Fitting a nanobody to a four helix bundle

A tyrosine sits on a helix near the end of our target, a four helix bundle protein from Flavobacteriaceae. The starting nanobody gathers its binding loops, CDR1, CDR2 and CDR3, around this ring.

Target: MRNFRKLDIWNEARFLAKEVYLVSSKLPSSEQFGLISQINRCVISIPANIAEGSAKDSQKDFIRFLQISLGSAFELESHLILCIELNFFNENDLNLTIDKVQVLQKRISALIKYNQNSTLTL

Starting nanobody: QVQLQESGGGLVQAGGSLRLSCAASGRVGLSFGRGWYRQAPGKERELVATITYDDRTKYADSVRGRFTIARDNAKNTVYLQMNSLNPEDTAVYYCNAVTSDYYSDELYNYWGQGTQVTVSS

Modelled complex:
Amino acid sequence: MRNFRKLDIWNEARFLAKEVYLVSSKLPSSEQFGLISQINRCVISIPANIAEGSAKDSQKDFIRFLQISLGSAFELESHLILCIELNFFNENDLNLTIDKVQVLQKRISALIKYNQNSTLTL
Amino acid sequence: QVQLQESGGGLVQAGGSLRLSCAASGRVGLSFGRGWYRQAPGKERELVATITYDDRTKYADSVRGRFTIARDNAKNTVYLQMNSLNPEDTAVYYCNAVTSDYYSDELYNYWGQGTQVTVSS
């Protein structure tokens, strides 16, 4: 088993979740079961799947859960872009948050690539 | 961006011990693992030991039980403790780091210059 608390991507994901909850709290209450609910669900799923994957014995299962986490990070970006398109936020309100989501996507992808390549020769 | 410096090599009698060190400097980014490789004369470079970001270790069968990899995060340094050395351990030992840039998912391998280990009978 892996110690997910030592993973930078898990720590980044939990800080991002705090920031995104603040963003979603500014949406109109009419979105409580729409965008608020969807955003909060996917941003919680990012660190949750990293942690769940870390409990798996196999590297293949760890990679599978990292891929699920990456998918949630892409979903989050899509919802944040929709918030701008629907005029709930200006682009300047969310561009730094979207940048952080995109960086986290790259860092999760890098860990997936590392685990696909690093142990095959022993 | 990352520079690796090995030290601790030298001449030792069979049955002896050496401790290799590998200090890392520069901007590391996201670090995934560190390792030791060796290359004996006329042989291909081979993996000796690795240690991951979460302290999981792997060893080549030829060194299992005799060599130990460890790291000191405060010094950004990885060690290879080599016990019960035999002449077949004679090689140039290289340290390695696998990293990525902050804004990219590209993986990079960094290598040190190598340190000679010679085990006499």

Numbering runs sequentially along each chain, with no antibody scheme, which makes that tyrosine target Y114. Every structure here is computed, and every binding outcome is inferred from those models rather than measured. Each trial mutates the baseline, meaning the best binder so far, and is compared with it. Mutations carry forward only when the variant becomes the new baseline.

1. Would D55E with S104V be a gain or a loss for binding? Result: a predicted loss. In the baseline, D55 in CDR2 forms a salt bridge with target K6, while S104 in CDR3 grazes target K106. Glutamate keeps the charge and adds length, but the variant has no reliable placement on the target, so its contacts cannot show what goes amiss.

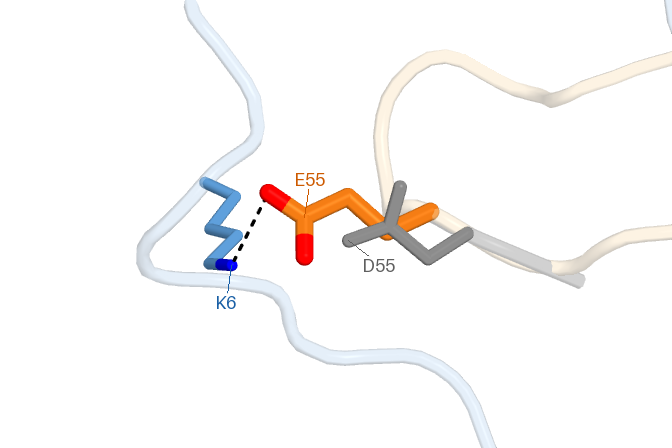
D55E beside target K6, with the old side chain gray, the new one orange and the target residue blue. In every panel, a dashed line is a polar contact in that particular model; the text counts only contacts that most of the models share.

2. If the binder carried G33A and S104P, would its binding get stronger? Result: no, it is predicted to weaken greatly. G33 in CDR1 lies just against target Y114, and S104 brushes target K106. No dependable pose emerges after the change. Alanine may crowd a tight spot, or proline may restrict the CDR3 backbone.

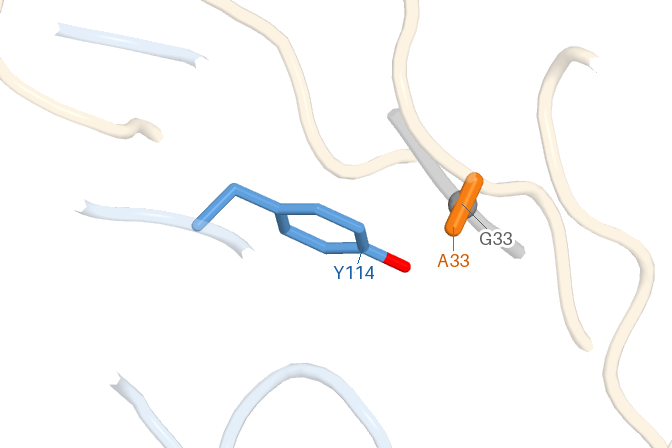
G33A next to target Y114.

3. Would the L30Y, Y102R variant outcompete the baseline for the target? Result: yes, the prediction suggests it would. In CDR1, L30 rests against target D8 and R107, whereas Y30 keeps just R107. In CDR3, R102 gives up the old tyrosine's contact with target R107, stays against V103 and adds a salt bridge to D99. An aromatic ring beside arginine and a new charge pair could both help. This becomes the baseline.

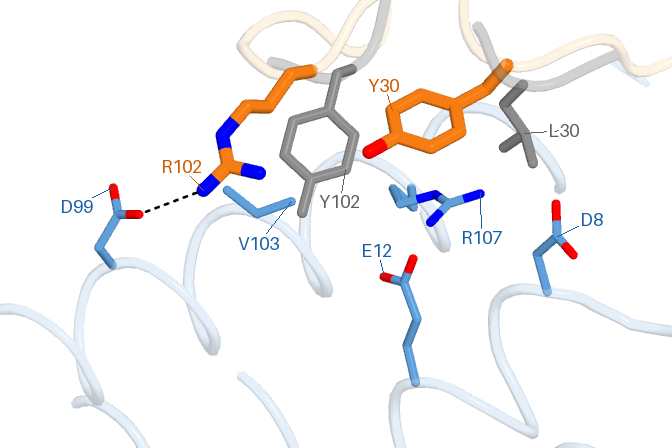
L30Y and Y102R among target D8, D99, V103 and R107.

4. Is the effect of F32W with V98R on affinity positive, negative or null? Result: negative, as computed. Like F32, the tryptophan in CDR1 covers target A110, L111 and Y114, and it adds a backbone hydrogen bond with Y114. In CDR3, R98 leans on that same tyrosine, as valine does. Extra bulk or charge on this hydrophobic patch may outweigh the new bond.

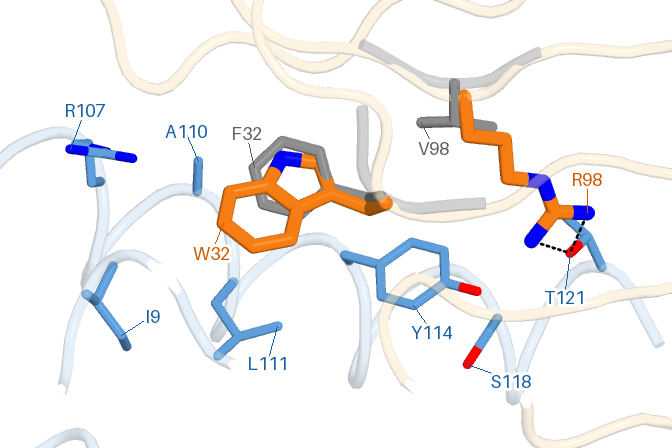
F32W and V98R around target A110, L111 and Y114.

5. Up, down or flat: where does binding go after R56K and N96Q? Result: up, in the model. In CDR2, K56 remains near the like charge of target R2 but no longer presses against it. In CDR3, the longer Q96 turns a faint touch on target T121 into a hydrogen bond. Elsewhere, binder Y53 gains a hydrogen bond to target N115 and binder D54 a salt bridge to target R2, while binder D55 loses its bridge to target K6. Either mutation could be responsible, and both carry forward.

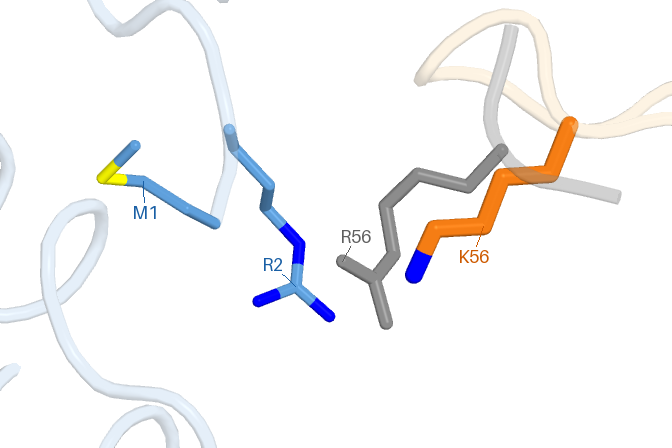
R56K near target M1 and R2.

6. Do Y30K and F32W hurt binding? Result: yes, they are expected to. K30 abandons the tyrosine's packing against target R107 and only skims D8, while W32 covers the same patch as F32. Salt bridges form to target K6 and K113, but the hydrogen bond to N115 goes. Losing the ring at binder position 30 may matter, though tryptophan has now appeared in two setbacks.

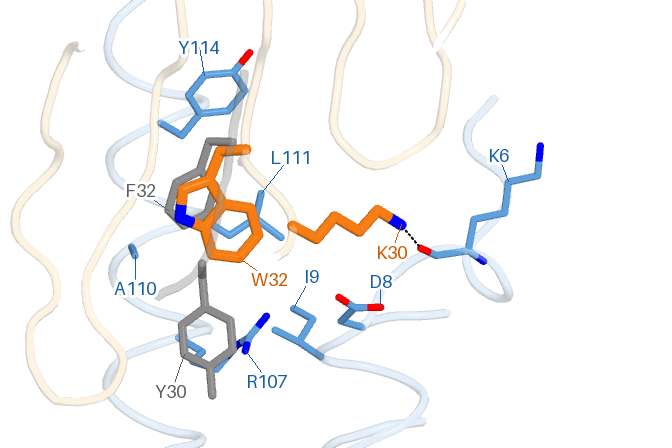
Y30K and F32W with target D8, R107, A110, L111 and Y114.

7. Would Q96N with N109D be a gain or a loss? Result: a computed loss. Both original CDR3 residues hydrogen-bond to target T121, and neither replacement holds a lasting contact. Binder Y30 picks up target D8, but that apparently cannot make up for releasing the target's tail.

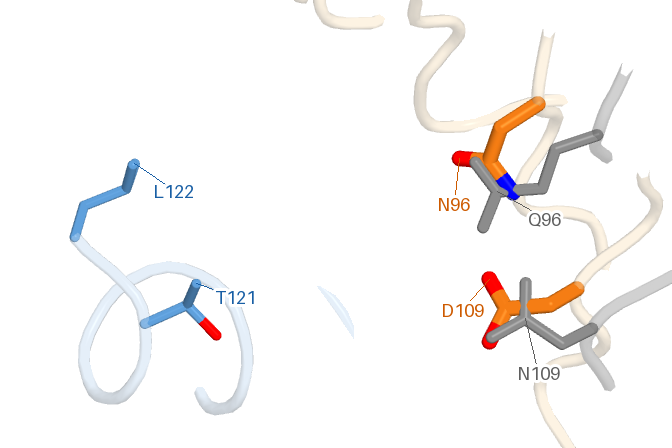
Q96N and N109D beside target T121 and L122.

8. If the binder carried G33N and Y53R, would it bind more strongly? Result: no, predicted binding falls sharply. Y53 in CDR2 nestles against target L7, L111 and Y114 and hydrogen-bonds to N115, while binder G33 just meets target Y114. The variant cannot be placed with confidence. Asparagine may lack room, and arginine may suit that hydrophobic surface poorly.

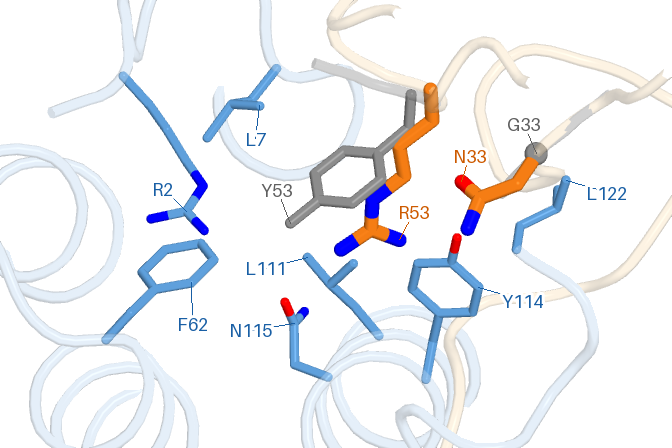
G33N and Y53R laid onto the baseline pose, with target L7, L111, Y114 and N115.

9. Would the G33Y, Y103F variant outcompete the baseline? Result: no, it is predicted to lose by a wide margin. Y103 in CDR3 sits against target V103, and phenylalanine removes only its hydroxyl. Replacing glycine with a large ring beside target Y114 looks more disruptive, but without a trustworthy pose that remains an inference.

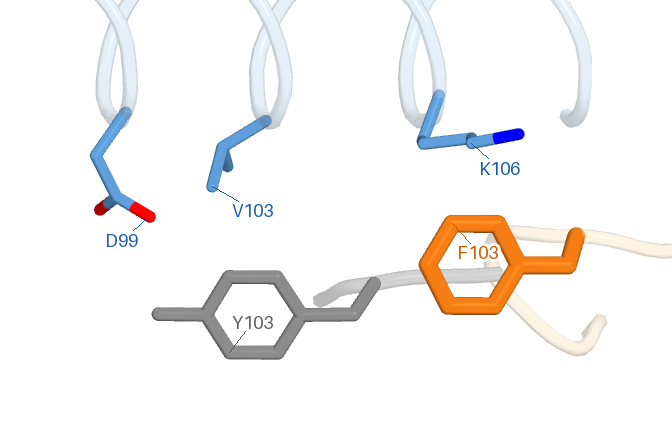
Y103F laid onto the baseline pose, with target D99, V103 and K106.

10. Is the effect of F32E with L107S positive, negative or null? Result: strongly negative for modelled affinity. F32 covers target A110, L111 and Y114, and L107 in CDR3 lies along target A110, K113 and Y114. The variant finds no convincing pose, plausibly because charged and small polar side chains cannot replace this hydrophobic packing.

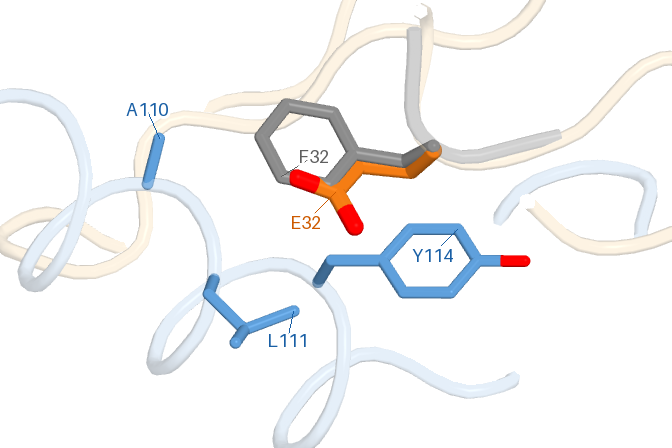
F32E laid onto the baseline pose, with target A110, L111 and Y114.

11. Up, down or flat: binding after G35I and S104N? Result: down, by prediction. Position 35 in CDR1 trades a glancing contact with target L122 for one with L120, and N104 brushes target K106 as serine does. Binder K58 and E106 even gain interactions with target L122 and K113, respectively, so the contacts do not explain the decline.

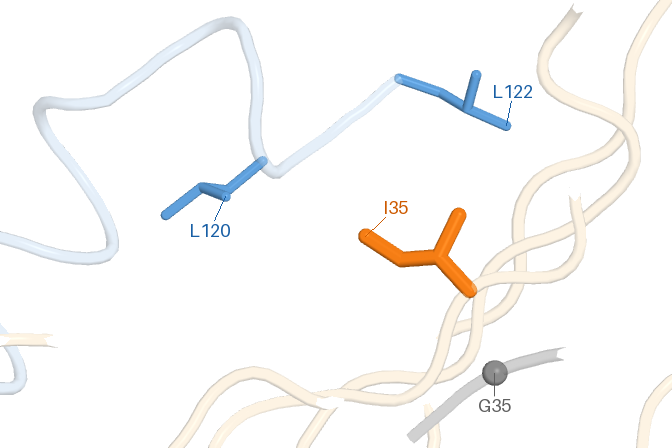
G35I near target L120 and L122.

12. Do Q96L and L107I hurt binding? Result: yes, modelled binding suffers. L96 exchanges the hydrogen bond to target T121 for packing against T119 and L120, while I107 keeps leucine's partners. The pose shifts and makes new contacts, but binder Y53 lets go of target Y114 and N115, and binder D54 loses its bridge to target R2. Those losses may outweigh the additions.

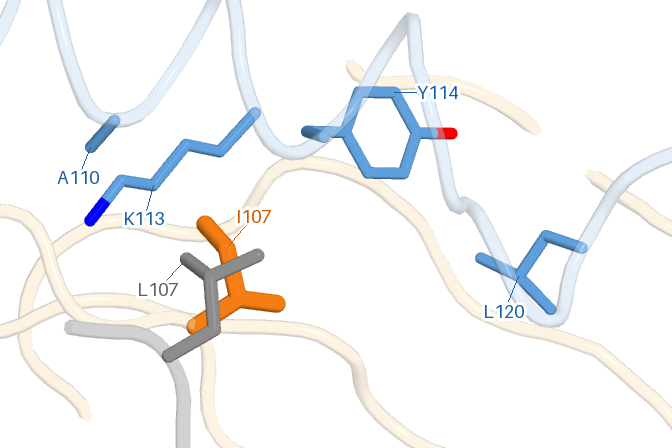
L107I with target A110, K113, Y114 and L120.

13. Would Y30L with D54I be a gain or a loss? Result: a large predicted loss. L30 returns to its original contacts with target D8 and R107. In CDR2, I54 hardly reaches target R2 and cannot form aspartate's salt bridge. Binder R102 also ends up near the like charge of target R107. The broken bridge is a reasonable suspect, although the missing ring may contribute.

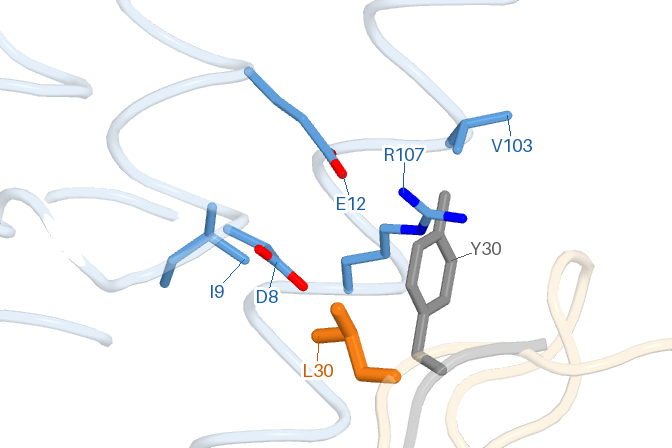
Y30L among target D8, I9, E12 and R107.

14. If the binder carried G35E and Y53L, would binding get stronger? Result: yes, it is predicted to. Where glycine only grazes target L122, E35 hydrogen-bonds to target Y114. L53 surrenders the tyrosine's contacts with target L7, L111, Y114 and N115, and merely skims K6. The pose shifts: binder D54 settles against target L7 and makes a backbone-to-backbone hydrogen bond with N3, while binder D55 leans on target K6. The smaller residue may let CDR2 sit more snugly. Both mutations join the baseline.

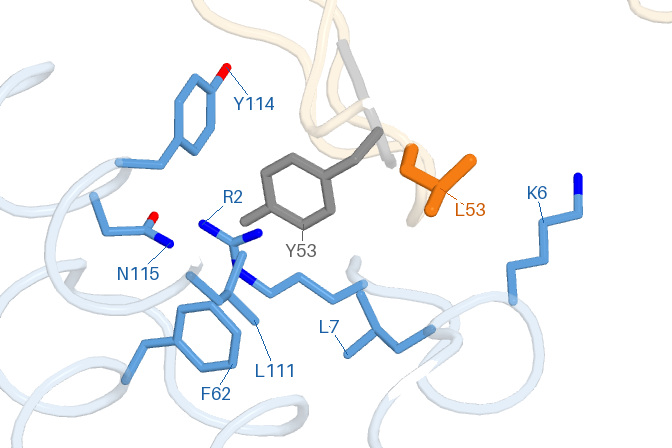
Y53L with target K6, L7, L111, Y114 and N115.

15. Would the F32Y, L53Y variant outcompete the baseline? Result: no, the model suggests it would lose. Y32 keeps phenylalanine's packing and adds a backbone hydrogen bond with target Y114. Y53 regains its former partners, but binder D54 loses its packing on target R2 and its bond to N3, and binder D55 stops leaning on target K6. That CDR2 arrangement may be worth more than the ring's contacts.

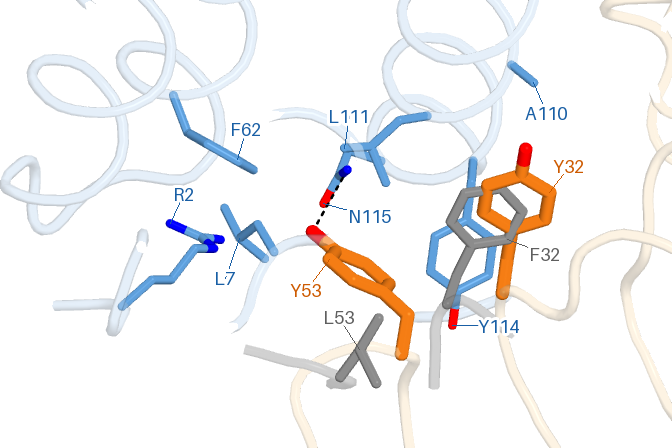
F32Y and L53Y with target L7, A110, L111, Y114 and N115.

16. Is the effect of F32Y with E35S positive, negative or null? Result: about null for predicted affinity. Y32 retains the hydrophobic patch and hydrogen-bonds to target R107, while S35 loses glutamate's bond to target Y114. The changes may cancel, or each may matter little. Either way, the baseline stays.

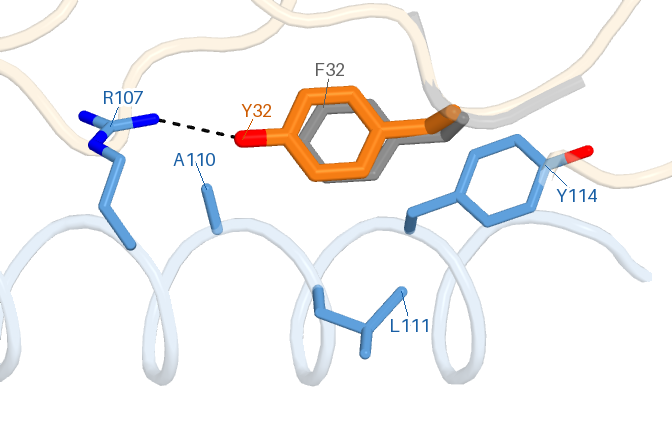
F32Y beside target R107, A110, L111 and Y114.

17. Up, down or flat: binding after Y30F and F32P? Result: down, as computed. F30 spreads beyond target R107 to I9, A110 and L111, while P32 drops target A110 and L111 and keeps only Y114. The backbone bond to target N3 also disappears. The ring at binder position 30 seems an incomplete substitute, and proline may distort the loop.

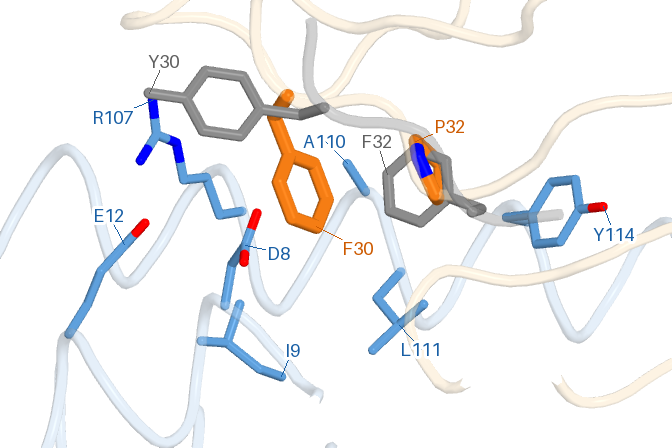
Y30F and F32P with target I9, R107, A110, L111 and Y114.

18. Do D101T and D105L hurt binding? Result: yes, severely, according to the prediction. In CDR3, position 101 only brushes target R107 before and after. D105, however, hydrogen-bonds to target S109, rests on A110 and forms a salt bridge with K113. Leucine simply lies against target K106 and S109, so the lost polar bonds are the likelier cause.

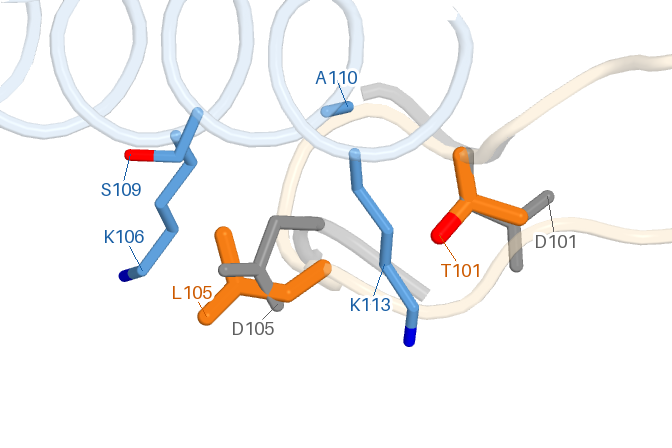
D101T and D105L with target K106, S109, A110 and K113.

The best design overall comes from trial 14 and is predicted to bind far better than the start. It carries L30Y, G35E, Y53L, R56K, N96Q and Y102R, and its interface is modelled with confidence.

Final nanobody: QVQLQESGGGLVQAGGSLRLSCAASGRVGYSFGREWYRQAPGKERELVATITLDDKTKYADSVRGRFTIARDNAKNTVYLQMNSLNPEDTAVYYCQAVTSDRYSDELYNYWGQGTQVTVSS

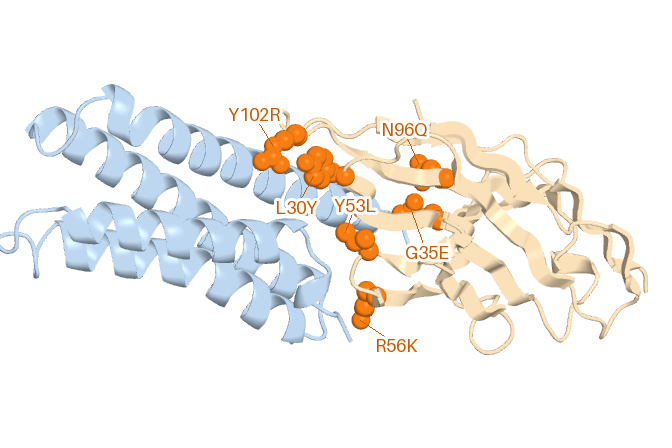
The final complex, with the target pale blue, the binder pale orange and the side chains that differ from the start as orange spheres.

So what does this target want? Because the mutations come in pairs, single-position lessons are inferences. The predictions favor hydrophobic cover over target A110, L111 and Y114, supplied by binder F32, V98 and L107, with a ring about the size of phenylalanine at 32. They also favor binder Y30 against target R107, while binder R102 and Y103 flank target V103. The salt bridge to target D99 is absent from the final model.

Around that core, the predictions favor acids facing the target's positive charges: binder D54, D55 and D105 pair with target R2, K6 and K113, respectively. Leucine at binder position 53 appears to help CDR2 settle, lysine at 56 and glutamine at 96 do well together, and E35 offers target Y114 a hydrogen bond that may be replaceable.

The predictions argue against replacing binder G33, since every variant that does so fares far worse. They also discourage tryptophan, proline or glutamate at 32, serine at 107, and hydrophobic replacements for D54 or D105. Above all, avoid chasing an extra contact at the expense of the hydrophobic core or the fit of CDR2.